Reading a phosphatase interface, swap by swap

An arginine on a loop of the target lay against two aromatic rings of the starting binder, a tryptophan and a tyrosine. The target was serine/threonine protein phosphatase 1 from the Rhizobium/Agrobacterium group, and the design facing it was a 70-residue minibinder. All the structures and binding effects described here were computed, and none was measured.

Target sequence: MDGIPILIRKLIDRVGKRLPGQQGAISSRKVARVPDGVRVYVIGDIHGRADLLAQTFARIDAHEAAHPVEQSITVFLGDYVDRGLRSREVIDQLIERQQNPRVVALRGNHDVSMLRALLDMDVALRWLATGGRETLHAYGIVVPVDVDHDTIHTVIGLAVKRIPASHKAFLERLLPYATIGDYAFLHAGIRPGIALENQSLDDLVAIRQPFLDCAAPHDFMIVHGHTPVSAPDFRPNRINIDTGAYITGNLTCLVLEEDRQFVLRAT

Starting binder: LDIDFQDVTAEQAREILLEAIKHADGNARLRRVLKAFGVTPENAKDKLERMTQEDLWDIFYEFVDIARRA

The two are predicted to dock like this:
């Protein structure tokens, strides 16, 4: 009954023991900075964990109160929906937080998939299999266990009716990237050797290789998520803060101020 | 798991998936993922080689997720 998860774990463990560690390259680039008087809070992949998001807001608010700064900016790296149980509430919290104009919400691949699933039934079937089922449950839509090409139209028809216009608008307005000082923020990564403004939208939300293996400096220090890591991963050219919150319970908030980079602690 | 999955190559991901697919009948979530991507035990080797890298990684990370919850 549960033999397949154990088998998959053994297979992954076997491969992991043979994998070379990713080698960090020695970089000659300068230490990345945010502008004087600015602090940036960066939040990784949320995936429907409204409980963790609320706790993270409380930590940010407490940190701001204890350590005043001229300008505080919050950046969300994308993947607000899917997998976790409370995606509707995550979007509600983000819409409320965006009343503050210094809140930047970036586009993740799951956020794109949710919108595209409303228009393309093949995308919808894949989306439902990769965490979208949980998102629809959060909107009160029962998704049949065996949904297929014959039944998908009924499920998506309910989704079109039940997802509020404000939530669709939130998803449609997500930005592909942002820059603050020496940092660029985006969901997945960049294609090495391509200027940020020329990056494809598909790469910004979905790339893994060759971005993850690139040791060369980029034009910016890249802050990203998308590819889960067991702990925040600080590299000379990139910082990955996707700590798999929907499974681990660890939603990482990175703090950037002057030339400092640190993770906001739980109380 | 203490492995950093950033280090897994596409070739390694395909090998892991090919072996895991042989045992898919015992897991409804795994079967739904494979069905959504059109993967069967009979076509798996060819399909995993031809599919986009984005699709390959979507399947792989769903398998990792199943394993991490075990």
């Amino acid at each position: 009954m549960d033999g397949i998860p154990i088998l998959i774990r053994k297979l992954i463990d076997r491969v992991g023991k043979r994998l070379p560690g990713q080698q960090g390259a020695i970089s000659s680039r300068k230490v990345a900075r945010v502008p004087d008087g600015v602090r940036v809070y960066v939040i990784g992949d949320i995936h429907g964990r409204a409980d963790l998001l609320a706790q993270t807001f409380a930590r940010i608010d407490a940190h701001e109160a204890a350590h005043p700064v001229e300008q505080s900016i919050t950046v969300f790296l994308g993947d607000y929906v899917d997998r976790g149980l409370r995606s509707r509430e995550v979007i509600d919290q983000l819409i409320e937080r965006q009343q503050n104009p210094r809140v930047v919400a970036l586009r993740g691949n799951h956020d794109v998939s949710m919108l595209r699933a409303l228009l393309d039934m093949d995308v919808a079937l894949r989306w439902l299999a990769t965490g979208g089922r949980e998102t629809l449950h959060a909107y009160g839509i029962v998704v049949p266990v065996d949904v297929d090409h014959d039944t998908i139209h009924t499920v998506i028809g309910l989704a079109v009716k039940r997802i509020p216009a404000s939530h669709k608008a939130f998803l449609e307005r997500l930005l592909p990237y942002a820059t603050i000082g020496d940092y660029a923020f985006l969901h997945a990564g960049i294609r090495p050797g391509i200027a940020l403004e020329n990056q494809s939208l598909d790469d910004l939300v979905a790339i893994r290789q060759p971005f993850l293996d690139c040791a060369a400096p980029h034009d910016f220090m890249i802050v990203h998520g998308h590819t889960p890591v067991s702990a925040p991963d600080f590299r000379p050219n990139r910082i990955n803060i996707d700590t798999g919150a929907y499974i681990t319970g660890n939603l990482t908030c990175l703090v950037l101020e002057e030339d400092r980079q640190f993770v906001l602690r739980a109380t | 798991l203490d492995i950093d999955f950033q280090d897994v190559t596409a070739e390694q991901a395909r090998e892991i998936l090919l072996e895991a697919i042989k045992h898919a009948d015992g897991n409804a979530r795994l079967r739904r993922v494979l069905k959504a991507f059109g993967v069967t035990p009979e076509n798996a080797k060819d399909k995993l080689e031809r599919m986009t890298q984005e699709d390959l990684w979507d399947i792989f990370y769903e398998f990792v997720d199943i394993a991490r919850r075990a």

The binder met the target with its N-terminal loop and helices 1, 2 and 4. A script chose the swaps, and each trial was compared with the working design, the best variant up to that point. Swaps always refer to binder residues.

Trial 1. G26->H was predicted to be harmless, but brought no gain and was not kept. The glycine, in helix 1, had only grazed target M1 and I4, and the histidine found no lasting partner. The added ring apparently had little to work with at this edge of the interface.

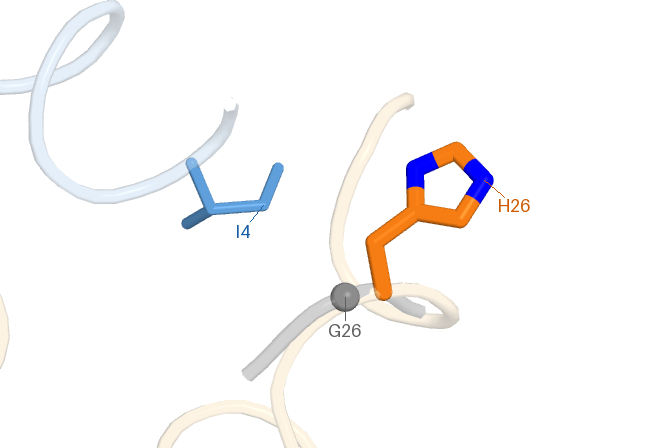
G26->H beside target I4, with the old side chain in gray, the new one in orange and the target in blue. The close-ups each come from a single predicted structure, whose polar contacts are dashed; a bond that most other predictions lack is treated as absent in the text.

Trial 2. E62->F was expected to hurt, so the glutamate stayed. From helix 4 it had formed a salt bridge with target R83 and rested against T130, whereas phenylalanine only brushed target A129. Binder F5 also lost touch with target I12. The likely problem was giving up a charge pair for a large nonpolar ring that found little surface to cover.

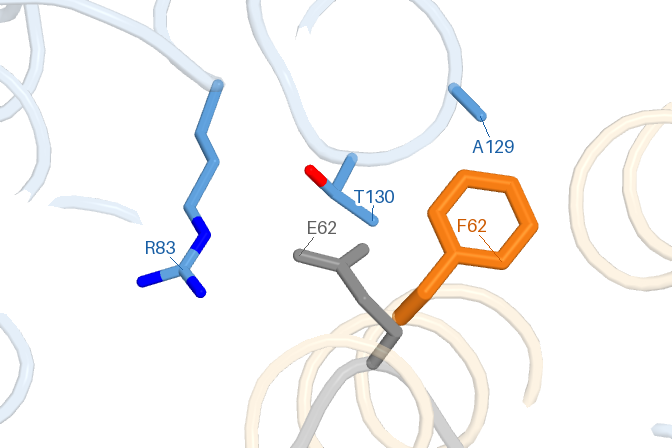
E62->F with target R83, A129 and T130.

Trial 3. With H23->V, predicted affinity was about the same, and the working design stood. Histidine and valine both leaned from helix 1 onto target I4 and L7. Those hydrocarbon side chains offer no hydrogen bonds, which may be why a small nonpolar residue served as well as a polar ring.

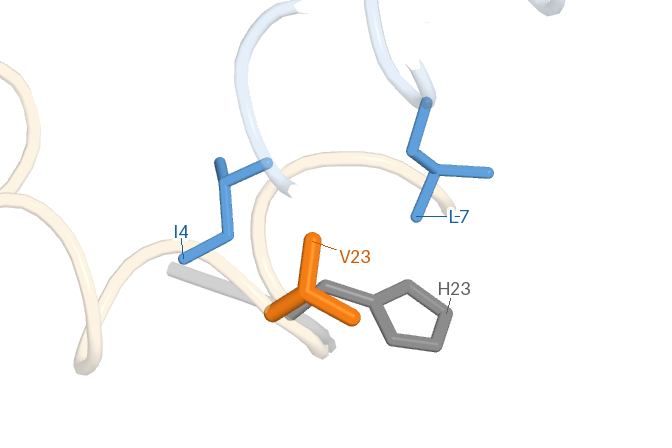
H23->V with target I4 and L7.

Trial 4. A36->L, F37->R and D65->G together were predicted to be severely damaging and were discarded. In helix 2, A36 and F37 had lain against target R126, with F37 also reaching target T130, while D65 in helix 4 had met target Y246. The variant could not be placed reliably on the target, so its contacts are unknown. Crowding by leucine, repulsion between arginines and a helix loosened by glycine are all plausible, but none was tested alone.

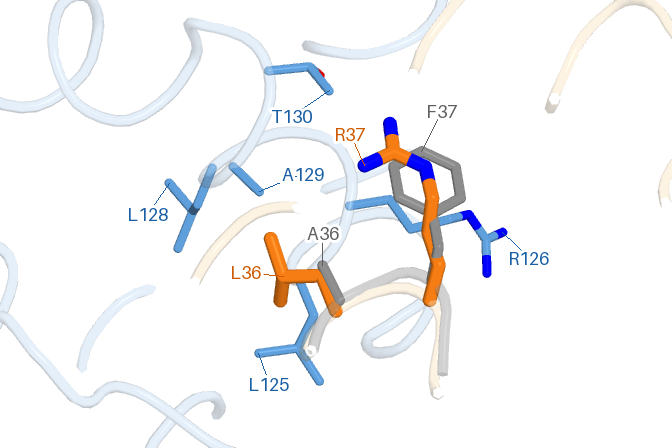
A36->L and F37->R laid onto the earlier design's pose, near target R126, A129 and T130.

Trial 5. Y61->H made the modelled interaction stronger and entered the working design. The tyrosine in helix 4 had rested on target R208 and P228. Histidine kept the P228 contact and settled against target R83 and Y246, hydrogen bonding to both. A smaller ring whose nitrogens can donate or accept hydrogen bonds seems to have suited this polar spot.

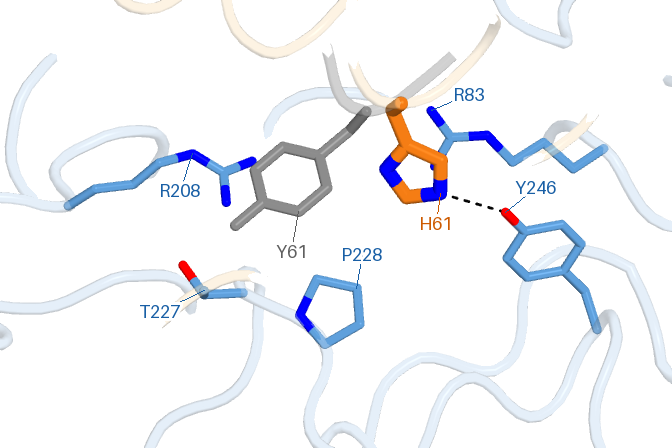
Y61->H among target R83, R208, P228 and Y246.

Trial 6. E54->W left predicted affinity essentially unchanged and was set aside. The glutamate in helix 4 had touched target A206, and tryptophan spread further, over target N109, V112 and V205 as well. The contacts do not explain why the wider footprint brought no benefit.

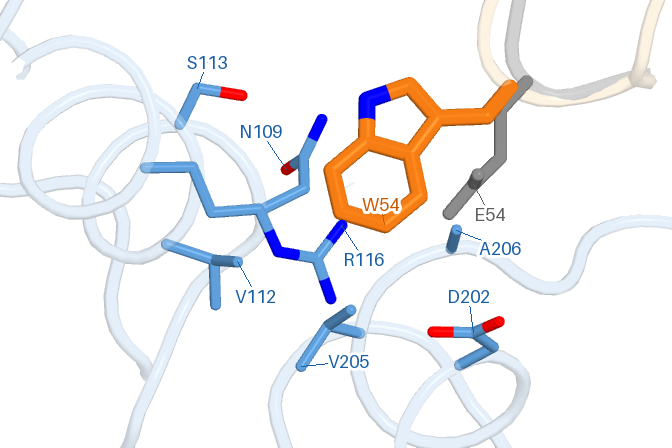
E54->W with target N109, V112, V205 and A206.

Trial 7. Predicted affinity was lower with K35->D, W57->D and I66->M, and none was kept. Position 35 lost a faint contact with target D148, and methionine met target P5 as isoleucine had. Aspartate at 57 stayed against target R208 and added a salt bridge to it, but the binder's N-terminal loop lost hydrogen bonds to target P228 and N240. A charge pair may be a poor substitute for a broad ring lying along an arginine, although the blame cannot be assigned to one swap.

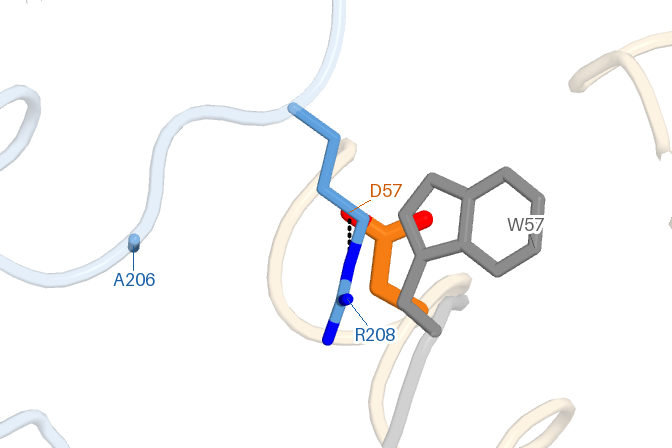
W57->D with target A206 and R208.

Trial 8. D55->E was predicted to be tolerated, with no advantage that would carry it forward. Both acids, on helix 4, only skimmed target R126. An extra methylene was apparently not enough to turn that proximity into a salt bridge.

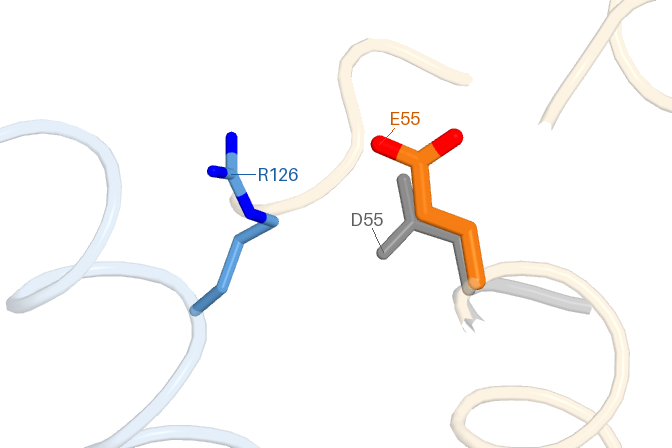
D55->E beside target R126.

Trial 9. L30->A was expected to help, and it joined the working design. Leucine in helix 2 had pressed against target I4, which alanine hardly reached, so the contacts do not account for the gain. Alanine favors helices and takes up little room, and either property might have let this segment sit more comfortably.

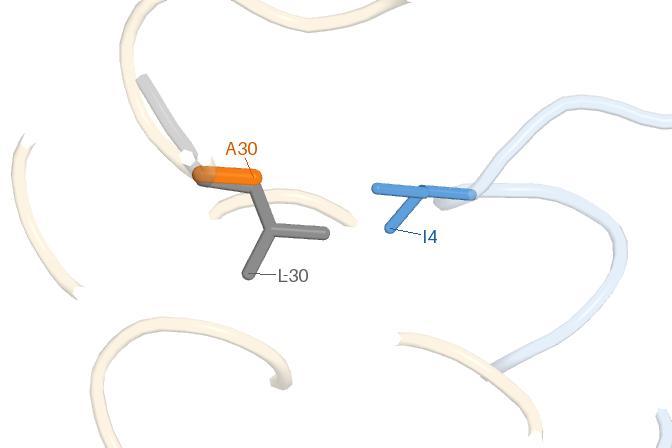
L30->A beside target I4.

Trial 10. The modelled interaction held steady with E54->Y, which was not adopted. Glutamate now made only glancing contact with target A206, while tyrosine lay against target D202 and A206 and hydrogen bonded to D203. As in trial 6, an aromatic ring here added contacts without raising predicted affinity.

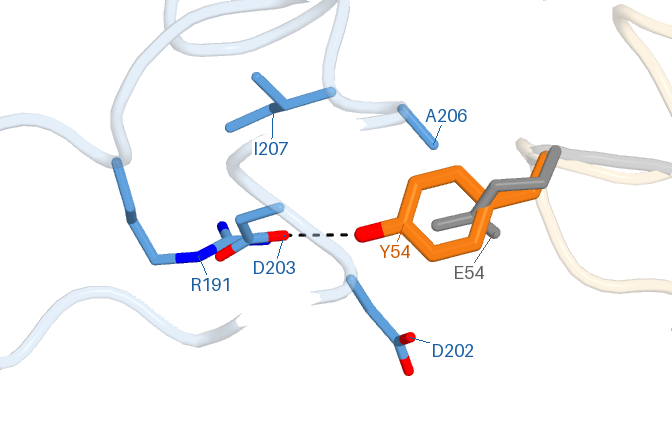
E54->Y with target D202, D203 and A206.

Trial 11. I3->F, Q6->E and E54->W were predicted to be neutral as a set, leaving the working design as it was. Phenylalanine met target I12 as isoleucine had, and tryptophan covered the same patch as in trial 6. Binder Q6 had hydrogen bonded to target D233, R238 and N240. Glutamate kept the N240 bond and formed salt bridges with target R18, R235 and R238, but brought its negative charge close to D233. Attraction and repulsion may have offset each other, though the accompanying swaps blur that reading.

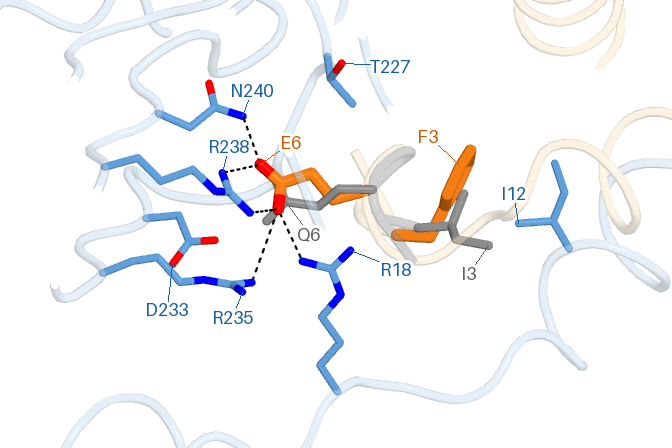
Q6->E and I3->F with target I12, R18, D233, R235, R238 and N240.

Trial 12. D4->Q weakened the modelled interaction and was dropped. The aspartate, in the N-terminal loop, had nestled against target V229 and S230, hydrogen bonding to both the backbone and the side chain of the serine. Glutamine kept only the side-chain bond. Next door, binder F5 and Q6 lost their hydrogen bonds to target P228 and N240, respectively, which suggests that the short aspartate held this whole stretch in register.

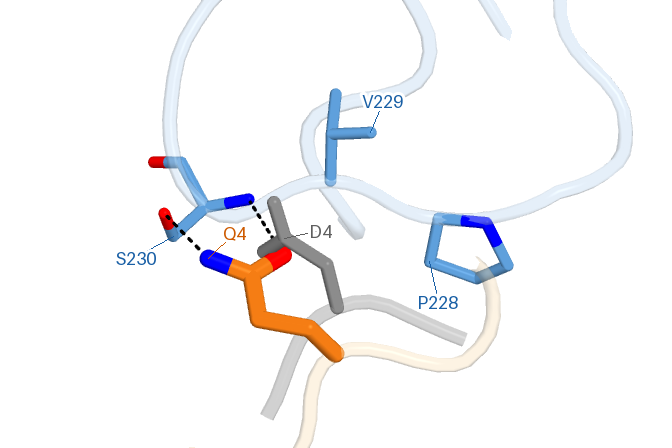
D4->Q with target P228, V229 and S230.

Trial 13. Predicted affinity was higher with I3->T, A10->D and E54->W, and all three were carried forward. Threonine kept the contact with target I12, and aspartate lightly touched target R208 and Q209, where alanine had had no stable partner. Tryptophan covered target N109, V112, D202, V205 and A206. The backbones of binder F5 and V8 also gained hydrogen bonds to target R208, although binder D65 lost its bond to target Y246. Since E54->W alone had made no difference earlier, the gain probably came from the other swaps or from the combination.

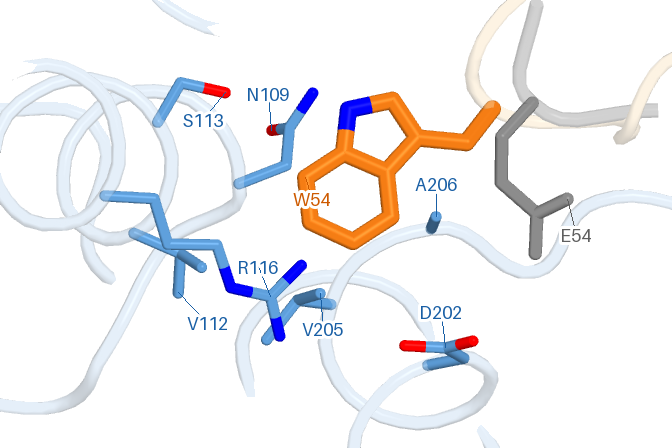
E54->W with target N109, V112, D202, V205 and A206.

Trial 14. A67->D was expected neither to help nor to hurt, so alanine remained. Near the end of helix 4, it had sat against target P5 and I8, with its backbone hydrogen bonded to target R9. Aspartate lost P5, kept I8, and formed both a salt bridge with R9 and a hydrogen bond to that residue's backbone. Exposed charge pairs compete with water, so this one may only have repaid the lost packing.

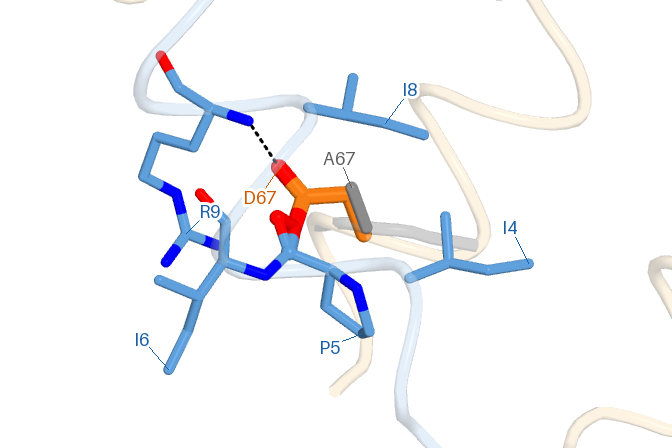
A67->D with target P5, I8 and R9.

Trial 15. D58->S was predicted to be harmless but no better, and it was not retained. Aspartate in helix 4 had rested on target T130, which serine scarcely reached, while binder F60 gained contact with target I12. Neither the charge nor the closer fit at position 58 seemed essential.

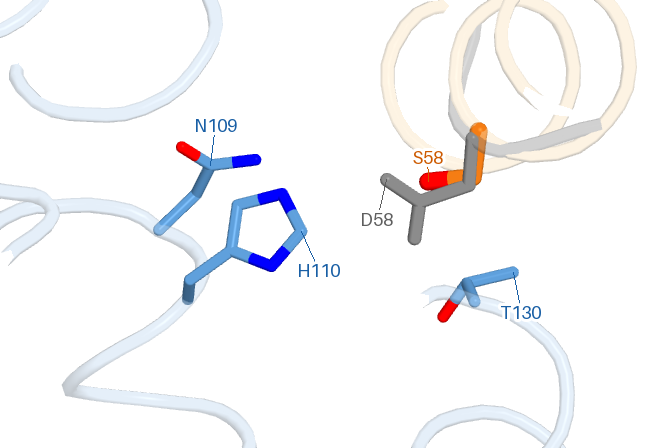
D58->S with target N109, H110 and T130.

Trial 16. Q6->Y, V33->M and F60->V were predicted to be harmful together and were rejected. Methionine made firmer contact with target A129, and position 60 lost its light touch on target I12. Tyrosine gave up the glutamine's hydrogen bonds to target D233, R238 and N240, instead lying against target P228 and bonding through its backbone to R208. Binder F5 lost its backbone bonds to those same two residues. A displaced N-terminal loop is a reasonable explanation, but Q6->Y was not tested alone.

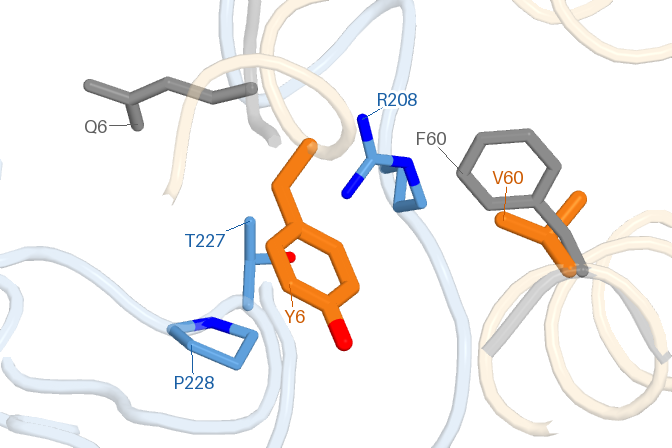
Q6->Y and F60->V, with the old binder laid onto the new pose, near target R208, T227 and P228.

Trial 17. With W54->Q the modelled interaction got weaker, so tryptophan stayed. Glutamine held on to target A206 but lost N109, V112, D202 and V205, and binder D58 slipped off target T130. The broad ring appeared to contribute in this setting. Because it had done no better than glutamate in trial 6, its value may depend on the surrounding sequence, or glutamine may simply suit the position less than either.

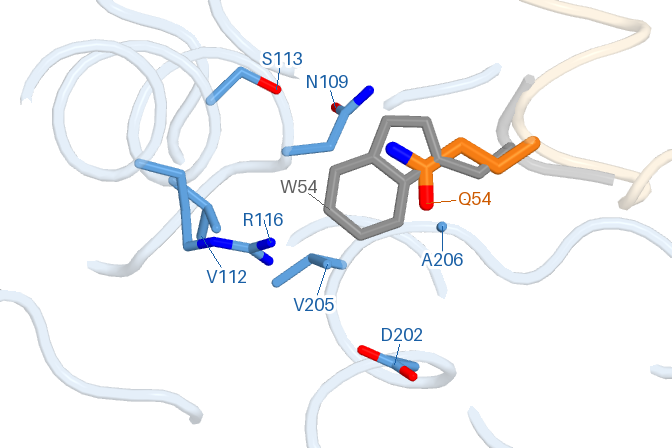
W54->Q with target N109, V112, D202, V205 and A206.

The best design overall was the one from trial 13, carrying I3->T, A10->D, L30->A, E54->W and Y61->H. Its predicted affinity was far higher than that of the start, and its interface was modelled with confidence.

Final binder: LDTDFQDVTDEQAREILLEAIKHADGNARARRVLKAFGVTPENAKDKLERMTQWDLWDIFHEFVDIARRA

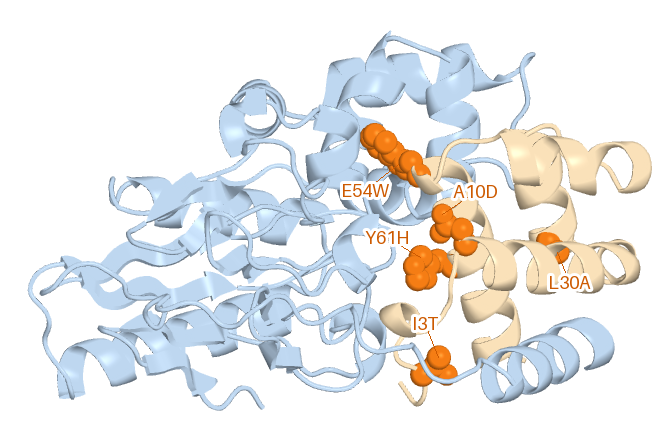
The whole final complex, with the target in pale blue, the binder in pale orange and the side chains that differ from the start as orange spheres.

Against this target, the predictions favored an N-terminal loop held by well-placed hydrogen bonds. That meant a short aspartate at binder position 4 for target S230, a glutamine at 6 for target D233, R238 and N240, and a backbone able to reach target R208 and P228. Glutamate at 6 was tolerated in combination with other swaps.

Along helix 4, they favored tryptophan over glutamine at 54, facing the patch around target V112 and V205, and histidine over tyrosine at 61, beside target P228, although the histidine's early hydrogen bonds did not persist in the final model. The best design also kept binder W57 against target R208, binder F37 against target R126 and T130, and the nonpolar binder residues I16, F63 and V64 along the target's N-terminal helix. At binder position 30, alanine was preferred to leucine.

The predictions argued against glutamine at 4 and against trading the glutamate at 62 for phenylalanine. Charged replacements for binder F37 or W57, and tyrosine at 6, also deserve caution, though each was seen only alongside other swaps. Extra contacts and new salt bridges often left predicted affinity no higher, so each is best weighed against the packing and hydrogen bonds it displaces.